Engineer: The target is large ribosomal subunit protein bL9 from Actinomycetota, possibly just one domain of it: MQVILKQDVEKIGSRGEIVDVSRGYVRNFLVPRGLAEVATAAKMEEARREIQEAEERDRRMAERAGEVAATLNKSVITIEARTGEDERIFGSITPANIAQAIERARGIRLDRRRVKLDEPIRTLGTHQVPVQVHGEIEASVKVIVVPKL

The starting nanobody, numbered sequentially along the chain: QVQLQESGGGLVQAGGSLRLSCAASERTRRYKVMGWFRQGPGKEREFAAAIFWRVRFTYYADSVKGRFTISRDNDKNTVYLQMNSLKPDDTAVYYCAAFNVGPGKTLDGKGVDGYWGQGTQVTVSS

Modelled complex:
Amino acid sequence: MQVILKQDVEKIGSRGEIVDVSRGYVRNFLVPRGLAEVATAAKMEEARREIQEAEERDRRMAERAGEVAATLNKSVITIEARTGEDERIFGSITPANIAQAIERARGIRLDRRRVKLDEPIRTLGTHQVPVQVHGEIEASVKVIVVPKL
Amino acid sequence: QVQLQESGGGLVQAGGSLRLSCAASERTRRYKVMGWFRQGPGKEREFAAAIFWRVRFTYYADSVKGRFTISRDNDKNTVYLQMNSLKPDDTAVYYCAAFNVGPGKTLDGKGVDGYWGQGTQVTVSS
């Protein structure tokens, strides 16, 4: 009997997997505890289609990630900041600021968590900023912090 | 419209020096920065150096840092690029530009929006 797991079940499978188990196990253990639901033909086809759609999405993202990384690697992004003395800035430049600047300059939407800054930028000038584009694909964007005014 | 006129290009031996000038017909408040870009044989145009006309701030591409110095004369609406310790790889057409920086702006080649000069050839021989 095939069932869809509603949560992780030790030695059986992970949440969302379709598994083949005995009818007694389903009736007496899995379903009563809300751990699984019976996989109808319609549910199995829906699950298969969802898996295929997710795999296709990930393939497209991986292909695009290479192009995005190439674009970011050659990019020189500028960010304005108000300055004090000695080329220090008032405030700081954060991963969110850099992600926004990249989107404005290149139309590439990045979650700020993919911008890997050890510390916020507090000085004018050139900074190399690592970016994790997708999976193991990384890039390095040159960010130049310039005076505002 | 701002007109930019470069001068000072030419042929020089490796290790030599050359000074480029760029005269602007006027300074416009729409563009905060003047600078130099270059395009070598078979390469894309790349940023070299920039200077703000209202504040004392300059910045340089890594490939020219320490060898090139950008400066300005506000009375003459002119910027200069002093190029020392020239290498054959510095051979390029050098373009003067007046442009902006900040959110949505880049310095990587063709994406720079602003006023451009006609270019001046610099050739560095071995």
């Amino acid at each position: 009997m095939q069932v869809i797991l509603k949560q992780d079940v030790e030695k059986i499978g992970s949440r969302g997997e379709i598994v083949d188990v005995s009818r007694g196990y389903v009736r007496n253990f899995l379903v009563p505890r809300g751990l699984a639901e019976v996989a109808t033909a319609a549910k199995m086809e829906e699950a298969r289609r969802e898996i295929q759609e997710a795999e296709e999405r990930d393939r497209r993202m991986a292909e695009r990630a290479g192009e995005v990384a190439a674009t970011l690697n050659k990019s020189v992004i500028t960010i304005e900041a108000r300055t004090g003395e000695d080329e220090r800035i008032f405030g700081s430049i954060t991963p969110a600021n850099i992600a926004q600047a990249i989107e404005r300059a290149r139309g590439i939407r990045l979650d700020r968590r993919r911008v890997k800054l050890d510390e916020p930028i507090r000085t004018l000038g050139t900074h190399q900023v690592p970016v994790q584009v997708h999976g193991e694909i990384e890039a390095s964007v040159k960010v130049i912090v310039v005076p505002k005014l | 419209q701002v007109q930019l006129q470069e001068s000072g290009g030419g042929l020089v031996q490796a290790g030599g020096s050359l000074r480029l000038s760029c005269a602007a017909s006027e300074r416009t408040r729409r563009y905060k920065v003047m600078g130099w870009f270059r395009q070598g044989p078979g390469k894309e145009r790349e940023f070299a150096a920039a200077i703000f006309w209202r504040v004392r701030f300059t910045y340089y591409a890594d490939s020219v840092k320490g060898r090139f110095t950008i400066s300005r004369d506000n009375d003459k609406n002119t910027v200069y690029l002093q190029m020392n310790s020239l290498k054959p790889d510095d051979t390029a057409v050098y373009y003067c530009a007046a442009f902006n920086v900040g959110p949505g702006k880049t310095l990587d080649g063709k994406g720079v929006d602003g006023y451009w000069g006609q270019g001046t050839q610099v050739t560095v021989s071995s």

Analyst: All structures and binding outcomes here are computed predictions, not measurements.

Engineer: What happens with G104P, K105D and D108Y in the binder's CDR3?

Analyst: This variant is predicted to bind more weakly than the start, which remains the current lead. No reliable pose emerges, so no single change can be blamed. In the start, binder K105 hydrogen-bonds through its backbone to target T78, while binder D108 bonds to target V76 and forms a salt bridge with R106.

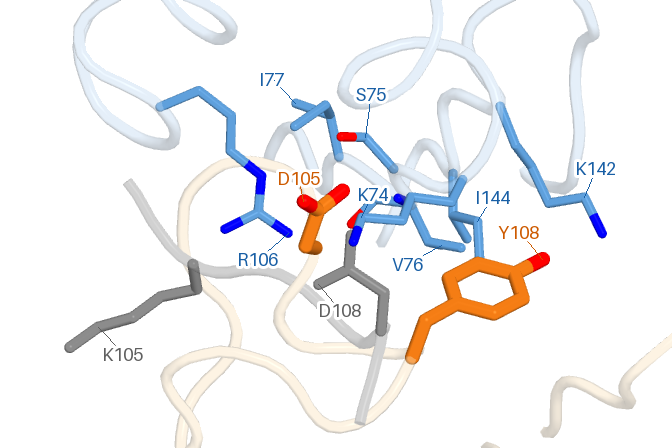
D108Y and K105D laid onto the starting pose near target V76, I77 and R106, with old side chains gray, new ones orange and target residues blue. The close-ups each come from a single predicted structure, whose polar contacts are dashed; the description keeps to bonds found in a majority of the models.

Engineer: What about T28A in CDR1, with P103S and T106D in CDR3?

Analyst: These are expected to enhance affinity, and all three enter the current lead. Binder position 28 has no lasting target contact either way. Serine 103 trades proline's packing on target R104 for a hydrogen bond to the E80 backbone. Where threonine 106 only packed on target V76, aspartate hydrogen-bonds to S75 and the V76 backbone, packs on S75 and I77, and pairs with positively charged R106.

Binder G104 also gains backbone bonds to target T78 and A105, though binder D108 loses its bond to V76. The richer polar network probably helps, but the credit cannot be divided.

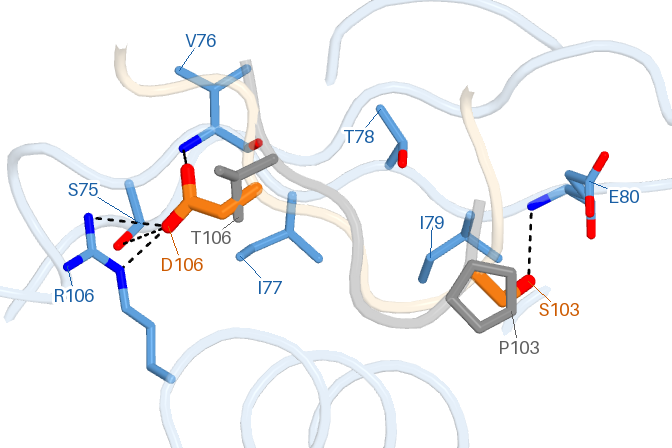
T106D and P103S beside target S75, V76, E80 and R106.

Engineer: And K105T, in the same loop?

Analyst: Predicted affinity is higher, so the current lead takes it. Threonine keeps the backbone pairing with target T78, but another hydrogen bond to T78 disappears, as does binder D106's packing on target I77. The contacts don't explain the gain. Threonine's taste for extended backbones might suit this strand-like pairing.

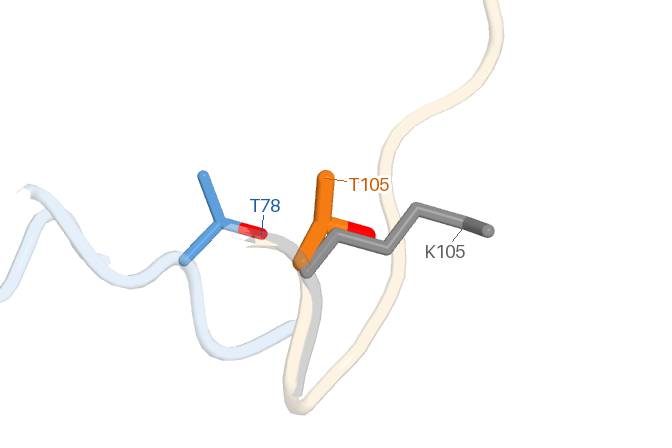
K105T next to target T78.

Engineer: What does T105W do there?

Analyst: It is predicted to impair binding, so threonine stays. Tryptophan keeps the pairing with target T78 and restores both contacts just lost, yet its ring finds no partner. Like lysine, it suggests that a large side chain offers nothing here, and that more contacts need not mean a better design.

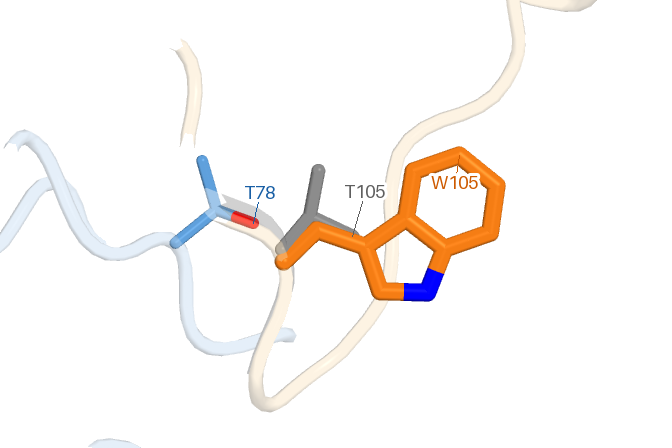
T105W next to target T78.

Engineer: How does S103L fare?

Analyst: It is inferior to the current lead by the score. Leucine packs against target I79 and the helix residues Q100, A101 and R104, but gives up serine's hydrogen bond to the E80 backbone. That polar link seems to be worth more than the added hydrophobic contact.

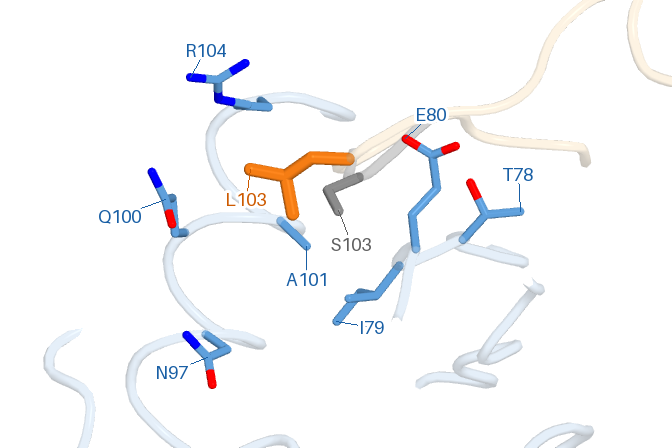
S103L among target I79, E80, Q100, A101 and R104.

Engineer: What if F57G and Y59W in CDR2 come with G104A in CDR3?

Analyst: The variant is predicted to bind far more weakly and is dropped. Glycine 57 removes the ring that lay on target L124, V146 and P147, and binder V55 loses P147 too. Tryptophan 59 extends tyrosine's contact with target I144 to V146 and P147. Alanine 104 packs on target A101 and R104 and keeps the backbone bond to T78, but loses the one to A105. Both the missing ring and crowding at the helix are plausible causes.

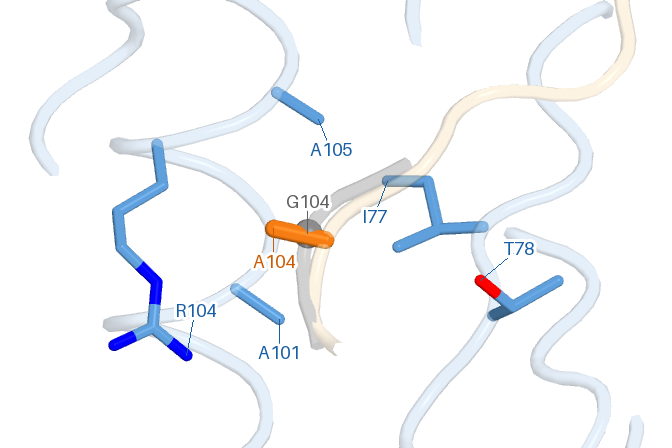
G104A near target T78, A101, R104 and A105.

Engineer: What about D108N in CDR3?

Analyst: That is predicted to improve binding, and it joins the current lead. Aspartate's salt bridge with target R106 gives way to a hydrogen bond from asparagine to the target K74 backbone. The amide can donate to a backbone carbonyl, which a charged aspartate cannot, and binder D106 already pairs with R106.

The framework may contribute too: binder E44 gains a salt bridge with target K74, while binder D62 swaps its salt bridge with K142 for packing. Elsewhere, binder D106 regains target I77 and binder V55 loses P147.

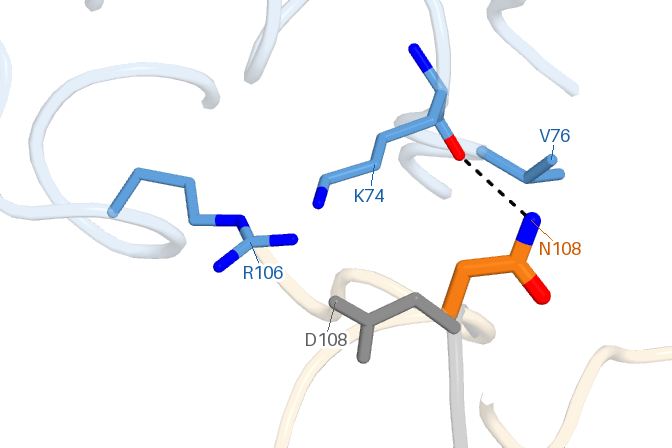
D108N near target K74, V76 and R106.

Engineer: And S103P, T105K and D106W together?

Analyst: Predicted affinity is much lower, with no dependable pose, so the current lead stands. Two changes return to starting residues. The variant removes the serine that bonds to target E80 and the aspartate that ties together target S75, V76 and R106. Losing those polar anchors could explain it, but tryptophan's own share is unknown.

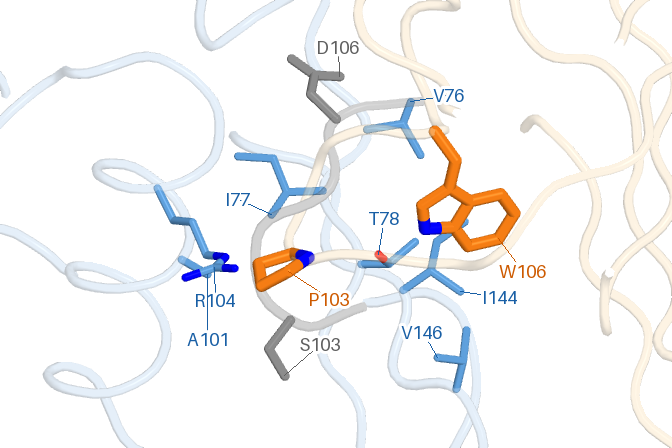
D106W and S103P laid onto the current lead's pose, near target V76, I77, T78 and R104.

Engineer: What does V101T do in CDR3?

Analyst: Predicted binding is essentially unchanged, and valine stays. Both side chains pack on target T78. They have nearly the same branched shape, and the added hydroxyl gains no bond to the target.

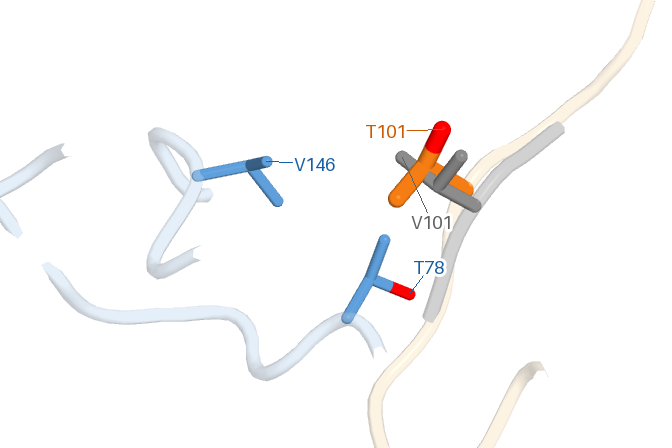
V101T beside target T78 and V146.

Engineer: How about Y59L in CDR2, with G102A and G104T in CDR3?

Analyst: They are expected to reduce affinity sharply, so none is kept. Leucine 59 still packs on target I144 and V146, and alanine 102 keeps its backbone bond to T78. Threonine 104, however, loses glycine's backbone bonds to target T78 and A105 and merely rests on R104. Binder K32 also loses contact with target L149. Position 104 is the likeliest culprit, though this variant doesn't isolate it.

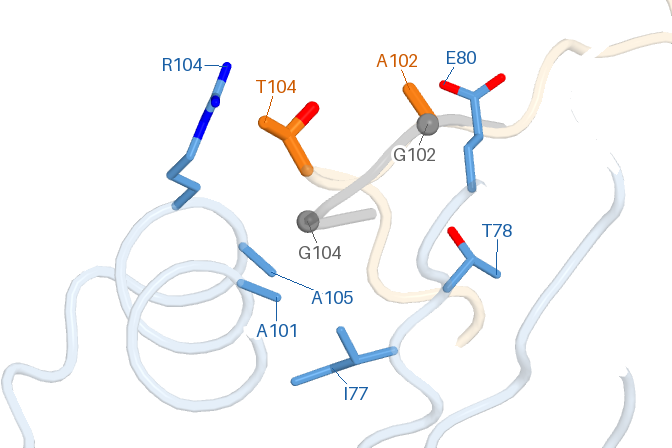
G104T and G102A near target T78, E80, R104 and A105.

Engineer: And N108V?

Analyst: It is predicted to bind much more weakly than the current lead. Valine packs on target K74 and V76, but its side chain cannot replace the hydrogen bond to the K74 backbone, which likely matters. Binder D62 recovers its salt bridge with target K142, and binder Y59 trades target V146 for T126, without making up the loss.

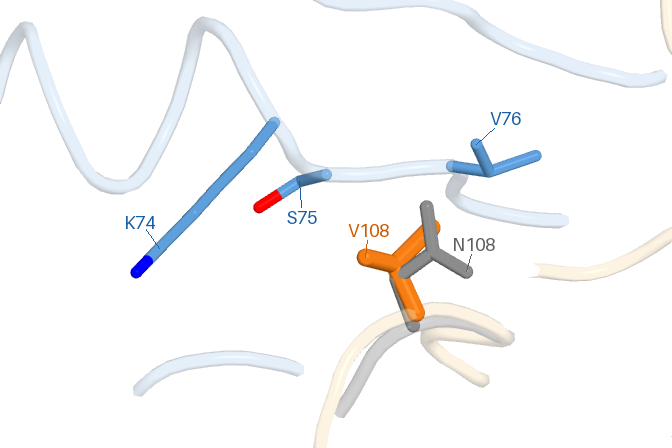
N108V beside target K74, S75 and V76.

Engineer: What happens with V55R in CDR2?

Analyst: The score puts it level with the current lead, which keeps valine. Arginine retains packing on target L149, adds P147 and hydrogen-bonds to T83, while binder K32 loses L149. The gains may be offset by that loss or by the cost of fixing a long, flexible side chain.

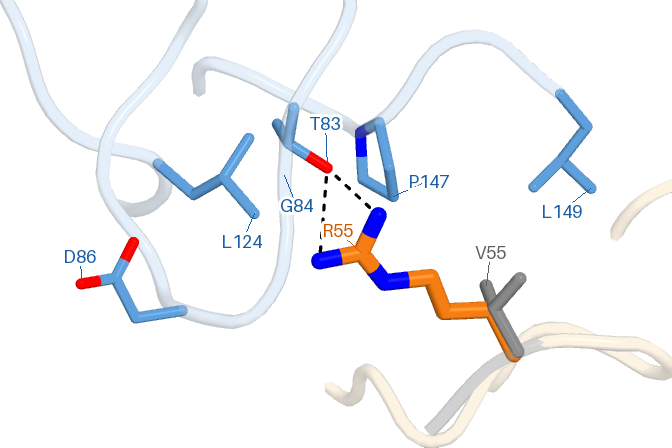
V55R near target T83, P147 and L149.

Engineer: What about G114A, later in CDR3?

Analyst: Predicted affinity holds about steady, and glycine stays. Neither residue makes a consistent contact with the target, so an extra methyl group apparently matters little here.

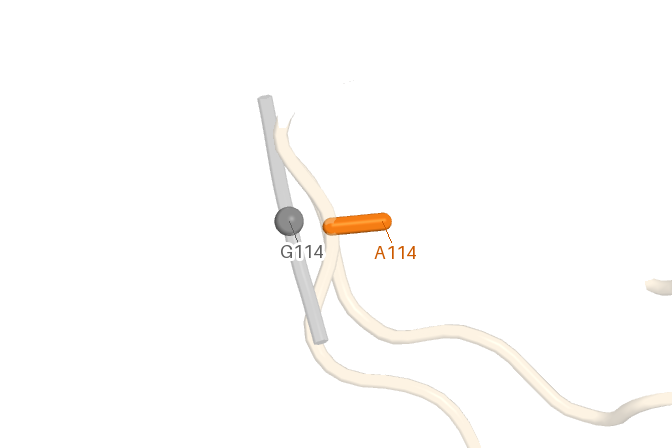
G114A, with no target residue close enough to be drawn.

Engineer: And G104W?

Analyst: It is predicted to impair binding severely and is discarded. Glycine's backbone bonds to target T78 and A105 both vanish, and tryptophan only grazes T78. This change comes alone, so it supports the idea that the loop needs a tiny residue to fit between the target's strand and helix.

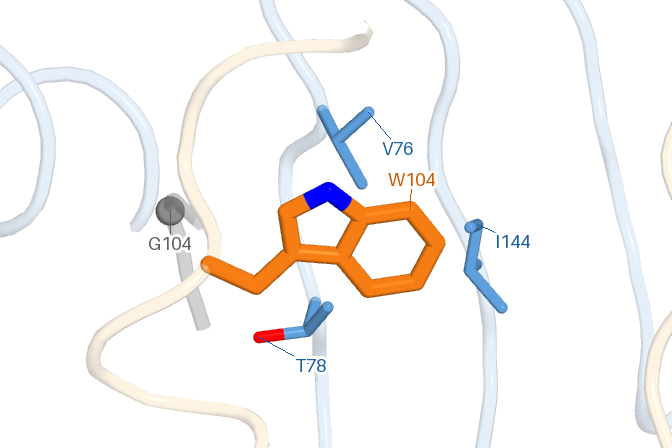
G104W near target V76, T78 and I144, with the old binder laid onto the new pose.

Engineer: How does S103T compare?

Analyst: It is predicted to bind about as tightly, so serine stays. Threonine preserves the hydrogen bond to the target E80 backbone and adds packing on I79. Set beside leucine, this suggests that the hydroxyl matters and an extra methyl is tolerated.

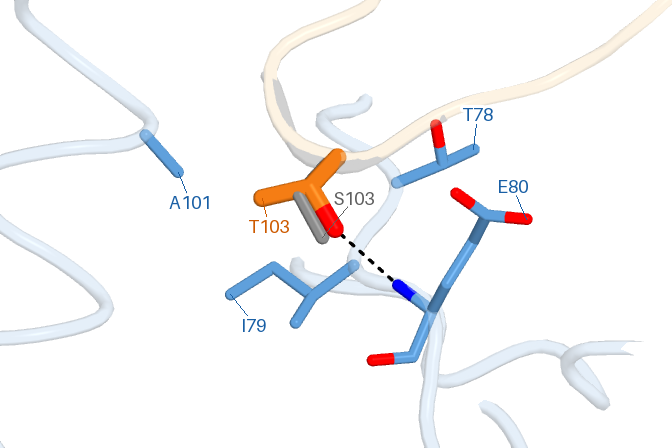
S103T beside target I79 and E80.

Engineer: Which design is best overall?

Analyst: The one carrying T28A, P103S, K105T, T106D and D108N. It has a confidently modelled interface and is predicted to bind far more tightly than the start: QVQLQESGGGLVQAGGSLRLSCAASERARRYKVMGWFRQGPGKEREFAAAIFWRVRFTYYADSVKGRFTISRDNDKNTVYLQMNSLKPDDTAVYYCAAFNVGSGTDLNGKGVDGYWGQGTQVTVSS

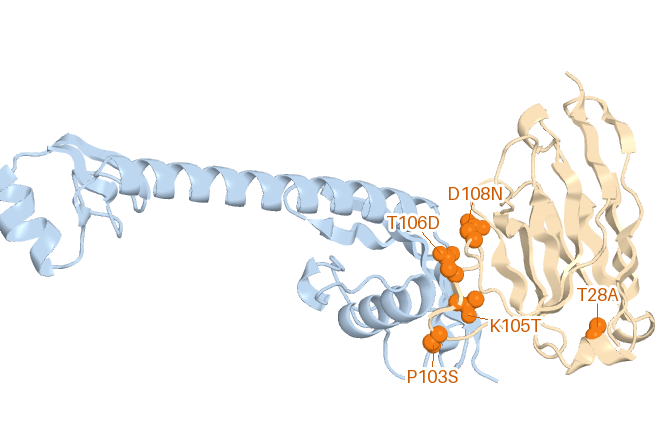
The whole final complex, with the target pale blue, the binder pale orange and side chains that differ from the start as orange spheres.

Engineer: So what does this target want from a binder?

Analyst: The predictions favor a CDR3 that runs along the target strand from V76 to E80, anchored by backbone bonds from binder G102, G104, T105 and L107. They favor glycine at 104, serine or threonine at 103, and threonine over lysine or tryptophan at 105. Aspartate at 106 suits target S75 and R106, though it never appears as a lone change, and asparagine at 108 suits the target K74 backbone.

In CDR2, the aromatic F52, F57 and Y59 cover the target's hydrophobic patch of L124, I144, V146 and P147, while binder K32 and E44 pair with target E80 and K74. Binder positions 55, 101 and 114 tolerate the changes tried. The predictions argue against bulk at 104, against trading the hydrogen bonds at 103 and 108 for hydrophobic packing and, less certainly, against removing the ring at 57.